Target, a head-tail joining protein: MTTQKPNNTNDRLTQRELIDKAFTYLNAFKRHRALAHIKRNERDYEKANYHEMRAYQTFDSLELSLRAIQRGQRDLDGGDE

Starting antibody Fv: VH: EVKLEESGGGLVQPGGSMKLSCVASGFTFSDSYMNWVRQSPEKGLDWVAEIWSKDFGYVTHYAESVKGRFTISRDDSKNSVYLQMNNLRPEDTGIYYCTPSGGYFAYWGQGTLVTVSA VL: DVVMTQTPLSLPVSLGDQASISCRSSQSLLRSDGNTYLHWFLQKPGQSPKLLIYKVSDRFSGVPERFSGSGSGTDFTLKISRVEAEDLGVYFCSQSRSAPVTFGGGTKLEIK

Structure prediction before any mutation:
């Protein structure tokens, strides 16, 4: 089965790209939380719950991005990669 | 009333290309993330692609099975989302639906049939 | 990706029977907010899927009370207390706890 990409330089994100991606997810997380609060105050519970769900999903993506950055930094600090 | 209308499907040979369109109304399209989900008898429902709204940077995500071959895009002035499909394979055959991400995929169009066959 | 497994594949019933459909996920669908992100859809013949139940047990607008959902963690059940002809079709579970959204393989509810 060949549905996975080969492991090559085109498939890897640089540290800069990982940091940019992390900030994208952080900004999205913050905005979804703000919108959830706004919609809950408007008693639009369907939209409030939607934004809360997206906030949590975006936070998961942020956490994965931060862990990838951390692994990359350890590799650089160790000098063996 | 939320309405979603997919179009652009048809018969295509393996290796071919096709572009799907979806026109939406009845909600604030520009605030919604939009998705393509497909359905086949063999694989059931599988998510294909998502594009975020303008305020969230139009970020795109793709199922692993379609990365590099499919491109999702949107035109907020036309309340439309698109799926450009290249290098089509028989396993891409199915009914393609566009759905907004709001409300746990509460609203689906009627779908457009894509058949990839020799 | 979170794998969603439905049983049975086909469920023949008589009108008026109770029906019960199972869905299992490969990971817990609970988040720290206390919500469990498991949803149920019905696709009637010739139609697109329609949301029935979200977050395990919350009925979507206009969905009859004969539909109920239960479960927690990784094991979930959809029950139909008295099957009517309009309930026939294919039922899907899905999860939105983790991206990407994934769906079960479906359960066809049909008349004996």
């Amino acid at each position: 089965m060949t549905t996975q990409k080969p492991n090559n330089t085109n498939d890897r994100l640089t540290q800069r790209e990982l940091i940019d991606k992390a900030f994208t997810y952080l900004n999205a997380f913050k905005r979804h939380r703000a919108l959830a609060h706004i919609k809950r105050n408007e008693r639009d519970y369907e939209k409030a719950n939607y934004h809360e769900m997206r906030a949590y999903q975006t936070f998961d993506s942020l956490e994965l991005s931060l862990r990838a950055i951390q692994r990359g930094q350890r590799d650089l600090d160790g000098g063996d990669e | 009333e939320v309405k979603l209308e997919e179009s652009g499907g048809g018969l295509v040979q393996p290796g071919g290309s096709m572009k799907l369109s979806c026109v939406a109304s009845g909600f604030t399209f520009s605030d919604s993330y939009m998705n393509w989900v497909r359905q086949s008898p063999e694989k059931g429902l599988d998510w294909v692609a998502e594009i975020w709204s303008k305020d969230f940077g139009y970020v795109t995500h793709y199922a692993e099975s379609v990365k590099g071959r499919f491109t999702i895009s949107r035109d907020d002035s036309k309340n439309s989302v698109y799926l450009q499909m290249n290098n089509l394979r028989p396993e891409d055959t199915g009914i393609y639906y566009c759905t907004p991400s709001g409300g746990y995929f509460a609203y689906w169009g009627q779908g457009t049939l894509v058949t990839v066959s020799a | 990706d979170v794998v969603m497994t439905q049983t049975p594949l086909s469920l023949p019933v008589s009108l008026g029977d109770q029906a019960s459909i199972s869905c299992r996920s490969s990971q817990s669908l609970l988040r720290s907010d206390g919500n469990t992100y498991l949803h149920w859809f019905l696709q009637k013949p010739g139609q697109s899927p329609k949301l029935l139940i979200y977050k395990v047990s919350d009925r979507f607008s206009g969905v009859p009370e004969r539909f109920s959902g239960s479960g927690s963690g990784t094991d979930f059940t959809l029950k139909i207390s008295r099957v009517e002809a309009e309930d026939l079709g294919v039922y899907f579970c899905s999860q939105s706890r983790s991206a990407p959204v994934t769906f079960g393989g479906g359960t066809k509810l049909e008349i004996k």

All structures and binding outcomes described here were predicted by computation, and none came from an assay. Residues are numbered sequentially along each chain, not by an antibody scheme. Binder residues are marked heavy or light, and all others belong to the target.

The site lay on two helical stretches of the target, spanning T24 to L35 and E46 to D60. On the first, heavy W52 and heavy F56 in CDR-H2 together covered target Y25, A28, R31, H32 and L35, while heavy H61 hydrogen-bonded to Y25. Heavy Y33 reached both stretches. On the second, heavy E50 formed a salt bridge with R54, CDR-H3 met Y50 and M53, and the light chain engaged M53, Y56, Q57 and D60. Each candidate was made from, and compared with, the best design so far, called the incumbent.

Heavy G102D pushed predicted binding upward, and this candidate became the incumbent. Both glycine and aspartate at this CDR-H3 position only grazed target Y50, so direct contacts did not explain the gain. The pose shifted, possibly because replacing a flexible glycine altered the loop's preferred shape.

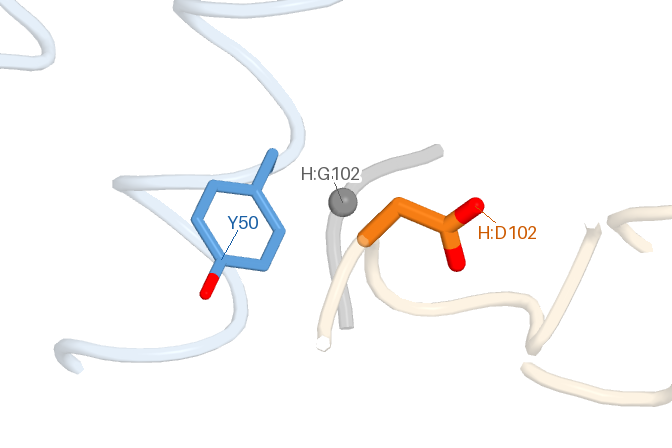
Heavy G102D beside target Y50, with the old residue in gray, the new one in orange and the target in blue. Each close-up shows one of several predicted models, with close polar atoms joined by dashes; only those that persist from model to model count as bonds in the text.

The predicted consequence of heavy S101A for complex formation was a loss. The CDR-H3 serine had lightly touched target Y50 and R54. Alanine made a backbone hydrogen bond to Y50, while light R31 lost its bond to the backbone of target Y56. A polar side chain may suit this spot better than a methyl group.

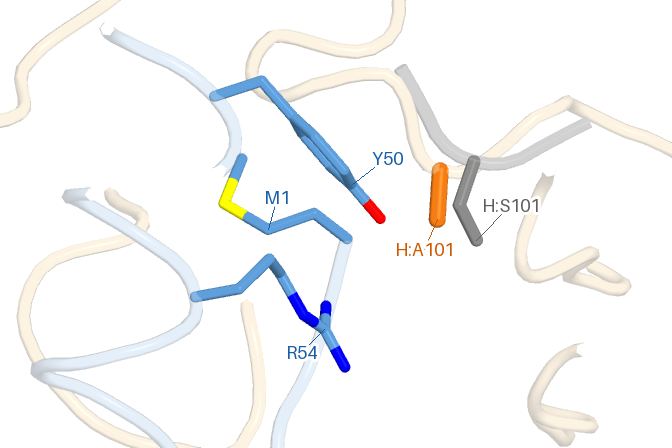
Heavy S101A with target Y50 and R54.

For this binder, light Y37P hindered modelled binding. The CDR-L1 tyrosine had rested against target M53, whereas proline kept no stable contact. The pose moved, and although heavy W52 gained packing against T58, light R31 lost both its Y56 hydrogen bond and its D60 salt bridge. Proline removed the ring and probably also disturbed the backbone supporting the loop.

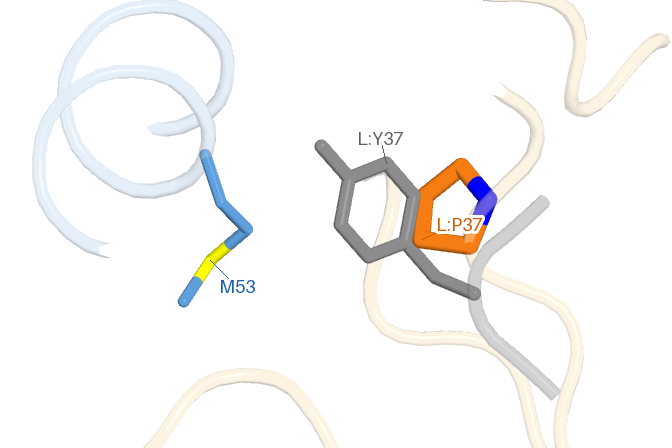
Light Y37P with target M53.

Judged against the incumbent, the effect of heavy F56L was a large reduction in predicted binding. Phenylalanine had lain across target A28, R31, H32 and L35, and the leucine candidate could not be placed reliably on the target. A smaller, branched side chain presumably could not cover this helix face as a flat ring did.

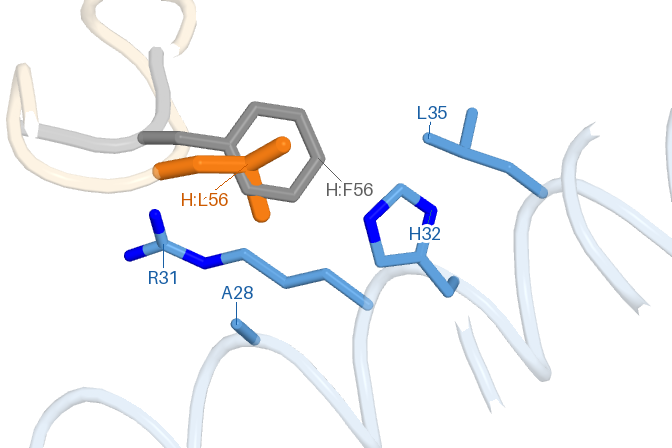
Heavy F56L with target A28, R31, H32 and L35.

Light A99Q moved predicted binding essentially nowhere. The CDR-L3 alanine had no consistent target contact, and glutamine, in a shifted pose, merely brushed R54, Q57 and S61. Its added reach apparently found no useful partner, and the incumbent was retained.

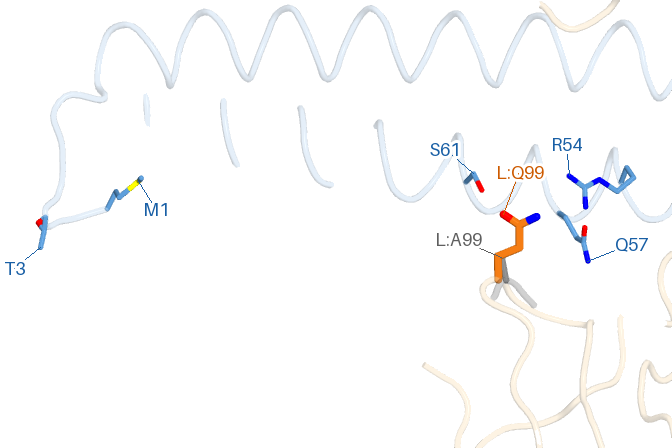
Light A99Q with target R54, Q57 and S61.

Heavy S101D made no appreciable difference to computed complex formation and was not adopted. In place of serine's marginal contacts, aspartate formed a salt bridge with target R54 and a backbone hydrogen bond to Y50. Meanwhile, heavy D55 stopped packing against target R31. That loss, or the cost of stripping water from a carboxylate, may have offset the new charge pair.

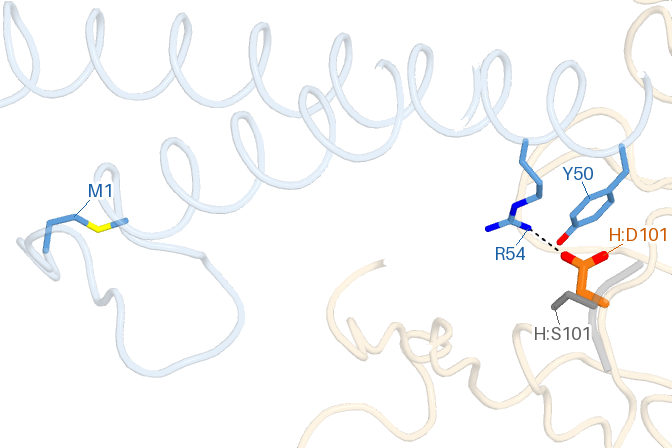
Heavy S101D with target Y50 and R54.

Light K55L was predicted to hinder binding. The CDR-L2 lysine had scarcely reached target N49, whereas leucine packed against it, and heavy Y104 gained contact with M53. However, light R31 lost its hydrogen bond to the Y56 backbone. Extra packing did not suffice, perhaps because leucine offered the polar amide of N49 no bonding partner.

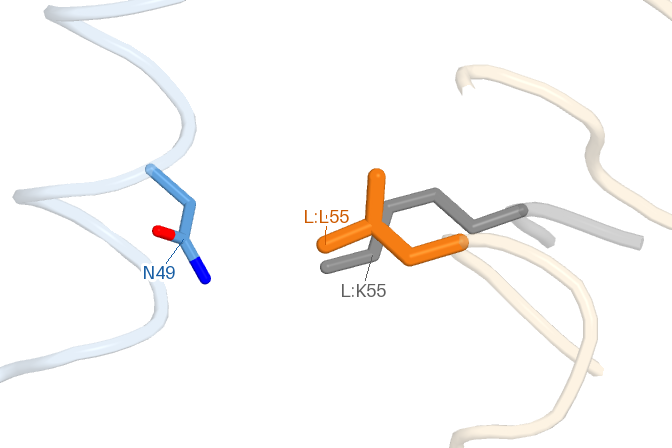
Light K55L with target N49.

Relative to the incumbent, light R31K produced a steep reduction in expected binding. The CDR-L1 arginine had packed against target Y56, hydrogen-bonded to its backbone and formed a salt bridge with D60. The lysine candidate yielded no dependable pose. Since the charge was preserved, the position probably relied on the flat shape and multiple hydrogen-bond donors of the guanidinium group.

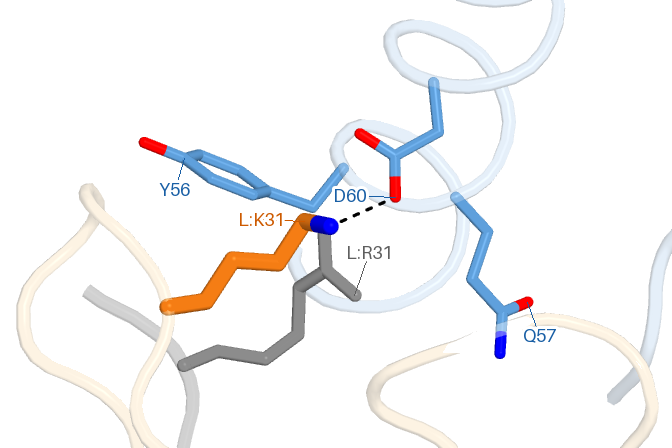
Light R31K with target Y56, Q57 and D60.

Light Y37F left predicted binding about where it was, and the incumbent stood. Phenylalanine lay against target M53 just as tyrosine had. Taken with the proline result, this suggested that the ring did the useful work against the methionine and that the hydroxyl was dispensable.

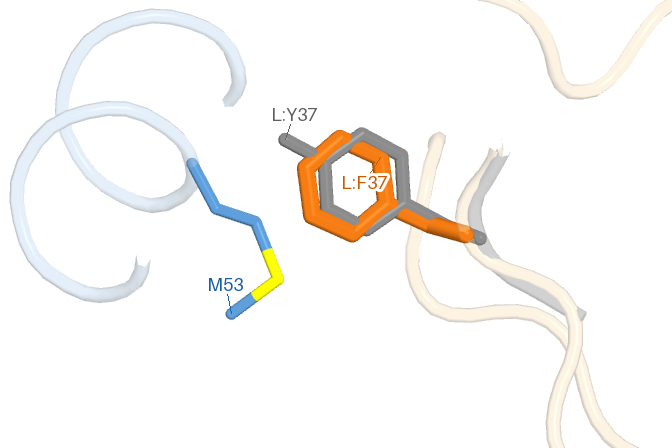
Light Y37F with target M53.

For heavy Y33K, the modelled consequence was a large loss in complex formation. The CDR-H1 tyrosine had hydrogen-bonded to target H32 and packed against both H32 and R54. With lysine, the arrangement of the complex was too uncertain to assign contacts. Losing the ring and bringing a positive charge near R54 were both plausible causes.

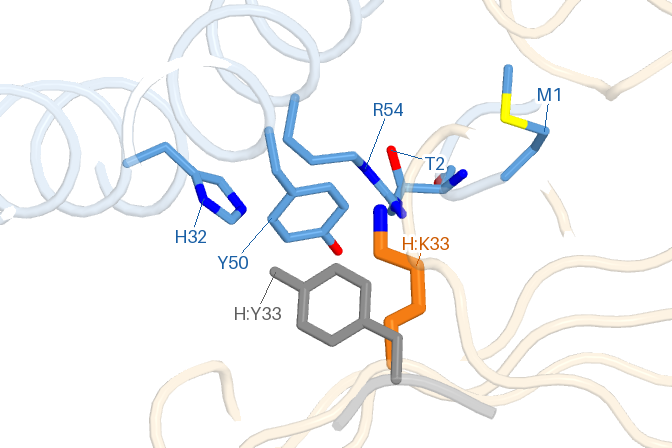
Heavy Y33K, laid onto the earlier design's pose, with target H32, Y50 and R54.

Heavy F105W was binding-neutral in the prediction and was not carried forward. Neither aromatic side chain held a lasting target contact from this CDR-H3 position, which probably explained the tolerance. Heavy S101 acquired a backbone hydrogen bond to Y50 without evident benefit.

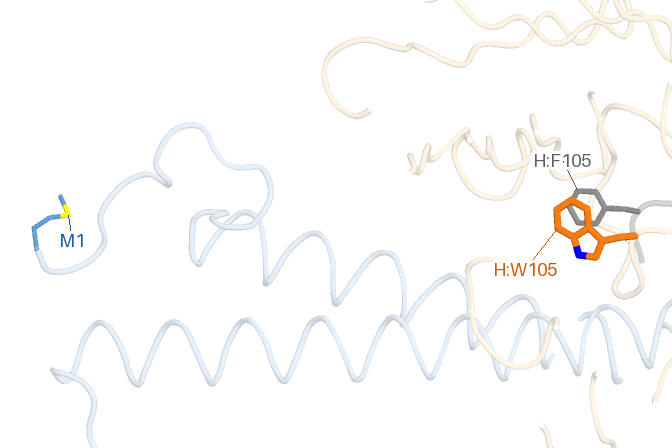
Heavy F105W with target M1.

The effect of heavy F56H on computed binding was a reduction from the incumbent. Histidine preserved phenylalanine's packing against target A28, R31 and H32 but not against L35. The setback was milder than with leucine, suggesting that a flat ring mattered here and that the larger, less polar one better suited the hydrophobic L35.

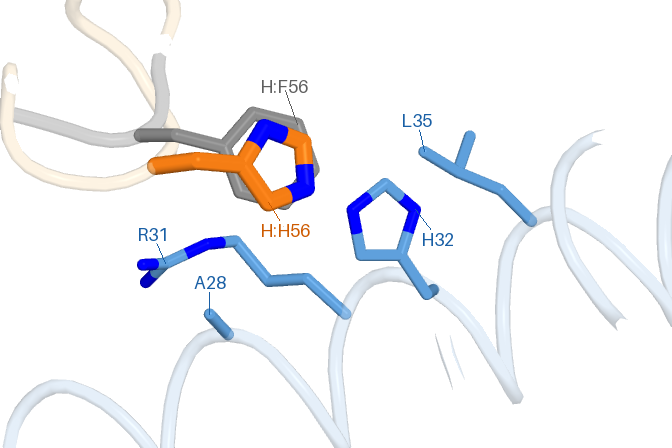
Heavy F56H with target A28, R31, H32 and L35.

Heavy D55E pushed expected binding in neither direction, so aspartate stayed. Both acids at this CDR-H2 position packed against target R31 and formed a salt bridge with it. The long, flexible arginine presumably accommodated the extra methylene group.

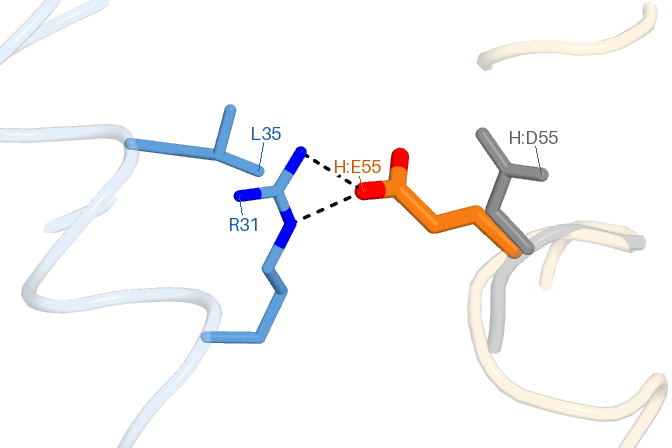
Heavy D55E with target R31 and L35.

Light D33N brought a predicted gain in complex formation and became the incumbent. The CDR-L1 aspartate had packed against target Y56 and, in the starting design, had sat close to the like-charged E52. Asparagine kept the packing, hydrogen-bonded to E52 and added a backbone hydrogen bond to Y56. Exchanging an acid for a similarly sized amide probably turned a repulsion into an attraction.

The pose also shifted: light S32 gained a hydrogen bond to Y56, and heavy Y104 and light S96 settled against M53. Light R31 lost its bond to the Y56 backbone, so that loss alone was unlikely to explain the earlier setbacks in which it had appeared.

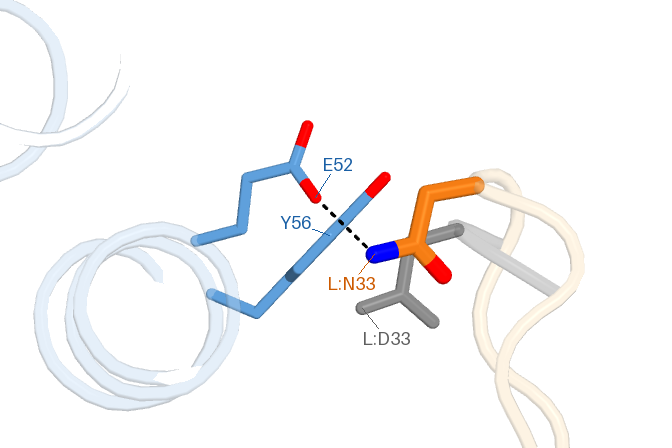
Light D33N with target E52 and Y56.

In the binder now carrying light D33N, heavy S101D helped modelled binding and was kept. Serine in this incumbent had hydrogen-bonded to target Y50. Aspartate did likewise, packed against Y50 and added a salt bridge with R54. The pose moved again, and heavy Y104 and light S96 gave up their M53 packing. Because the same replacement had been neutral earlier, its value appeared to depend on light D33N, perhaps through the altered pose.

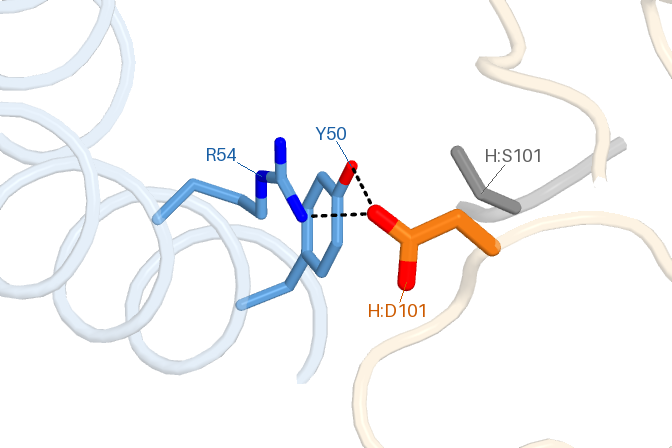
Heavy S101D with target Y50 and R54.

Judged against that incumbent, light S96D reduced predicted binding. Aspartate retained the CDR-L3 serine's backbone hydrogen bond to target Q57 and added packing against M53. Pressing a carboxylate onto a nonpolar methionine, with no compensating charge, may have cost more than the contact returned.

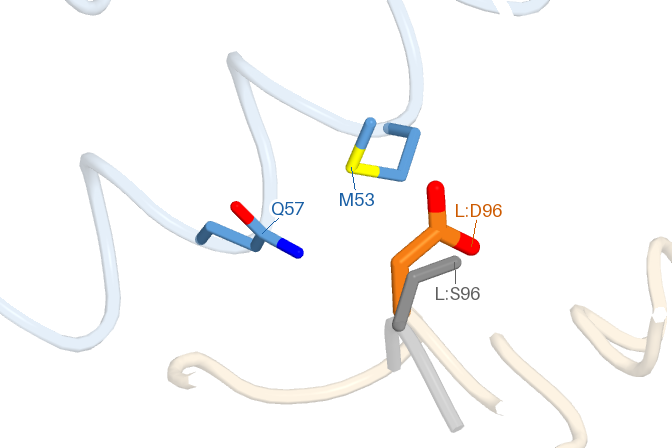
Light S96D with target M53 and Q57.

The best design overall combined heavy S101D/G102D with light D33N. It was predicted to bind far better than the starting Fv, and its interface was modelled with confidence.

Final design: VH: EVKLEESGGGLVQPGGSMKLSCVASGFTFSDSYMNWVRQSPEKGLDWVAEIWSKDFGYVTHYAESVKGRFTISRDDSKNSVYLQMNNLRPEDTGIYYCTPDDGYFAYWGQGTLVTVSA VL: DVVMTQTPLSLPVSLGDQASISCRSSQSLLRSNGNTYLHWFLQKPGQSPKLLIYKVSDRFSGVPERFSGSGSGTDFTLKISRVEAEDLGVYFCSQSRSAPVTFGGGTKLEIK

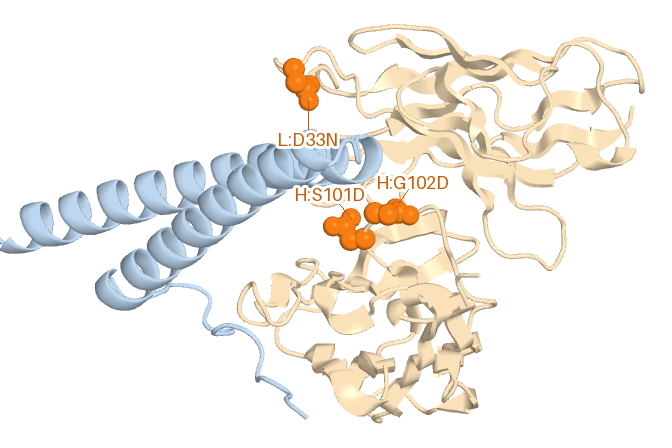
The whole final complex, with the target in pale blue, the binder in pale orange and the side chains that differ from the start as orange spheres.

Overall, the predictions favored aromatic rings against the target's helices: phenylalanine at heavy 56 over A28, R31, H32 and L35, tyrosine at heavy 33 against H32 and R54, and tyrosine or phenylalanine at light 37 on M53. They also favored arginine at light 31 to engage Y56 and D60. Heavy E50, heavy W52 and heavy H61 kept their starting contacts in the final design but were never varied.

Around these anchors, the predictions preferred a neutral amide at light 33 facing E52, aspartate at heavy 102 and, once that amide was present, aspartate at heavy 101 facing Y50 and R54. Serine was preferred to an acid at light 96, beside M53. The replacements to avoid most were lysine at heavy 33 or light 31 and leucine at heavy 56, although two of these looked chemically conservative. Histidine at heavy 56, alanine at heavy 101, proline at light 37 and leucine at light 55 also lowered predicted binding.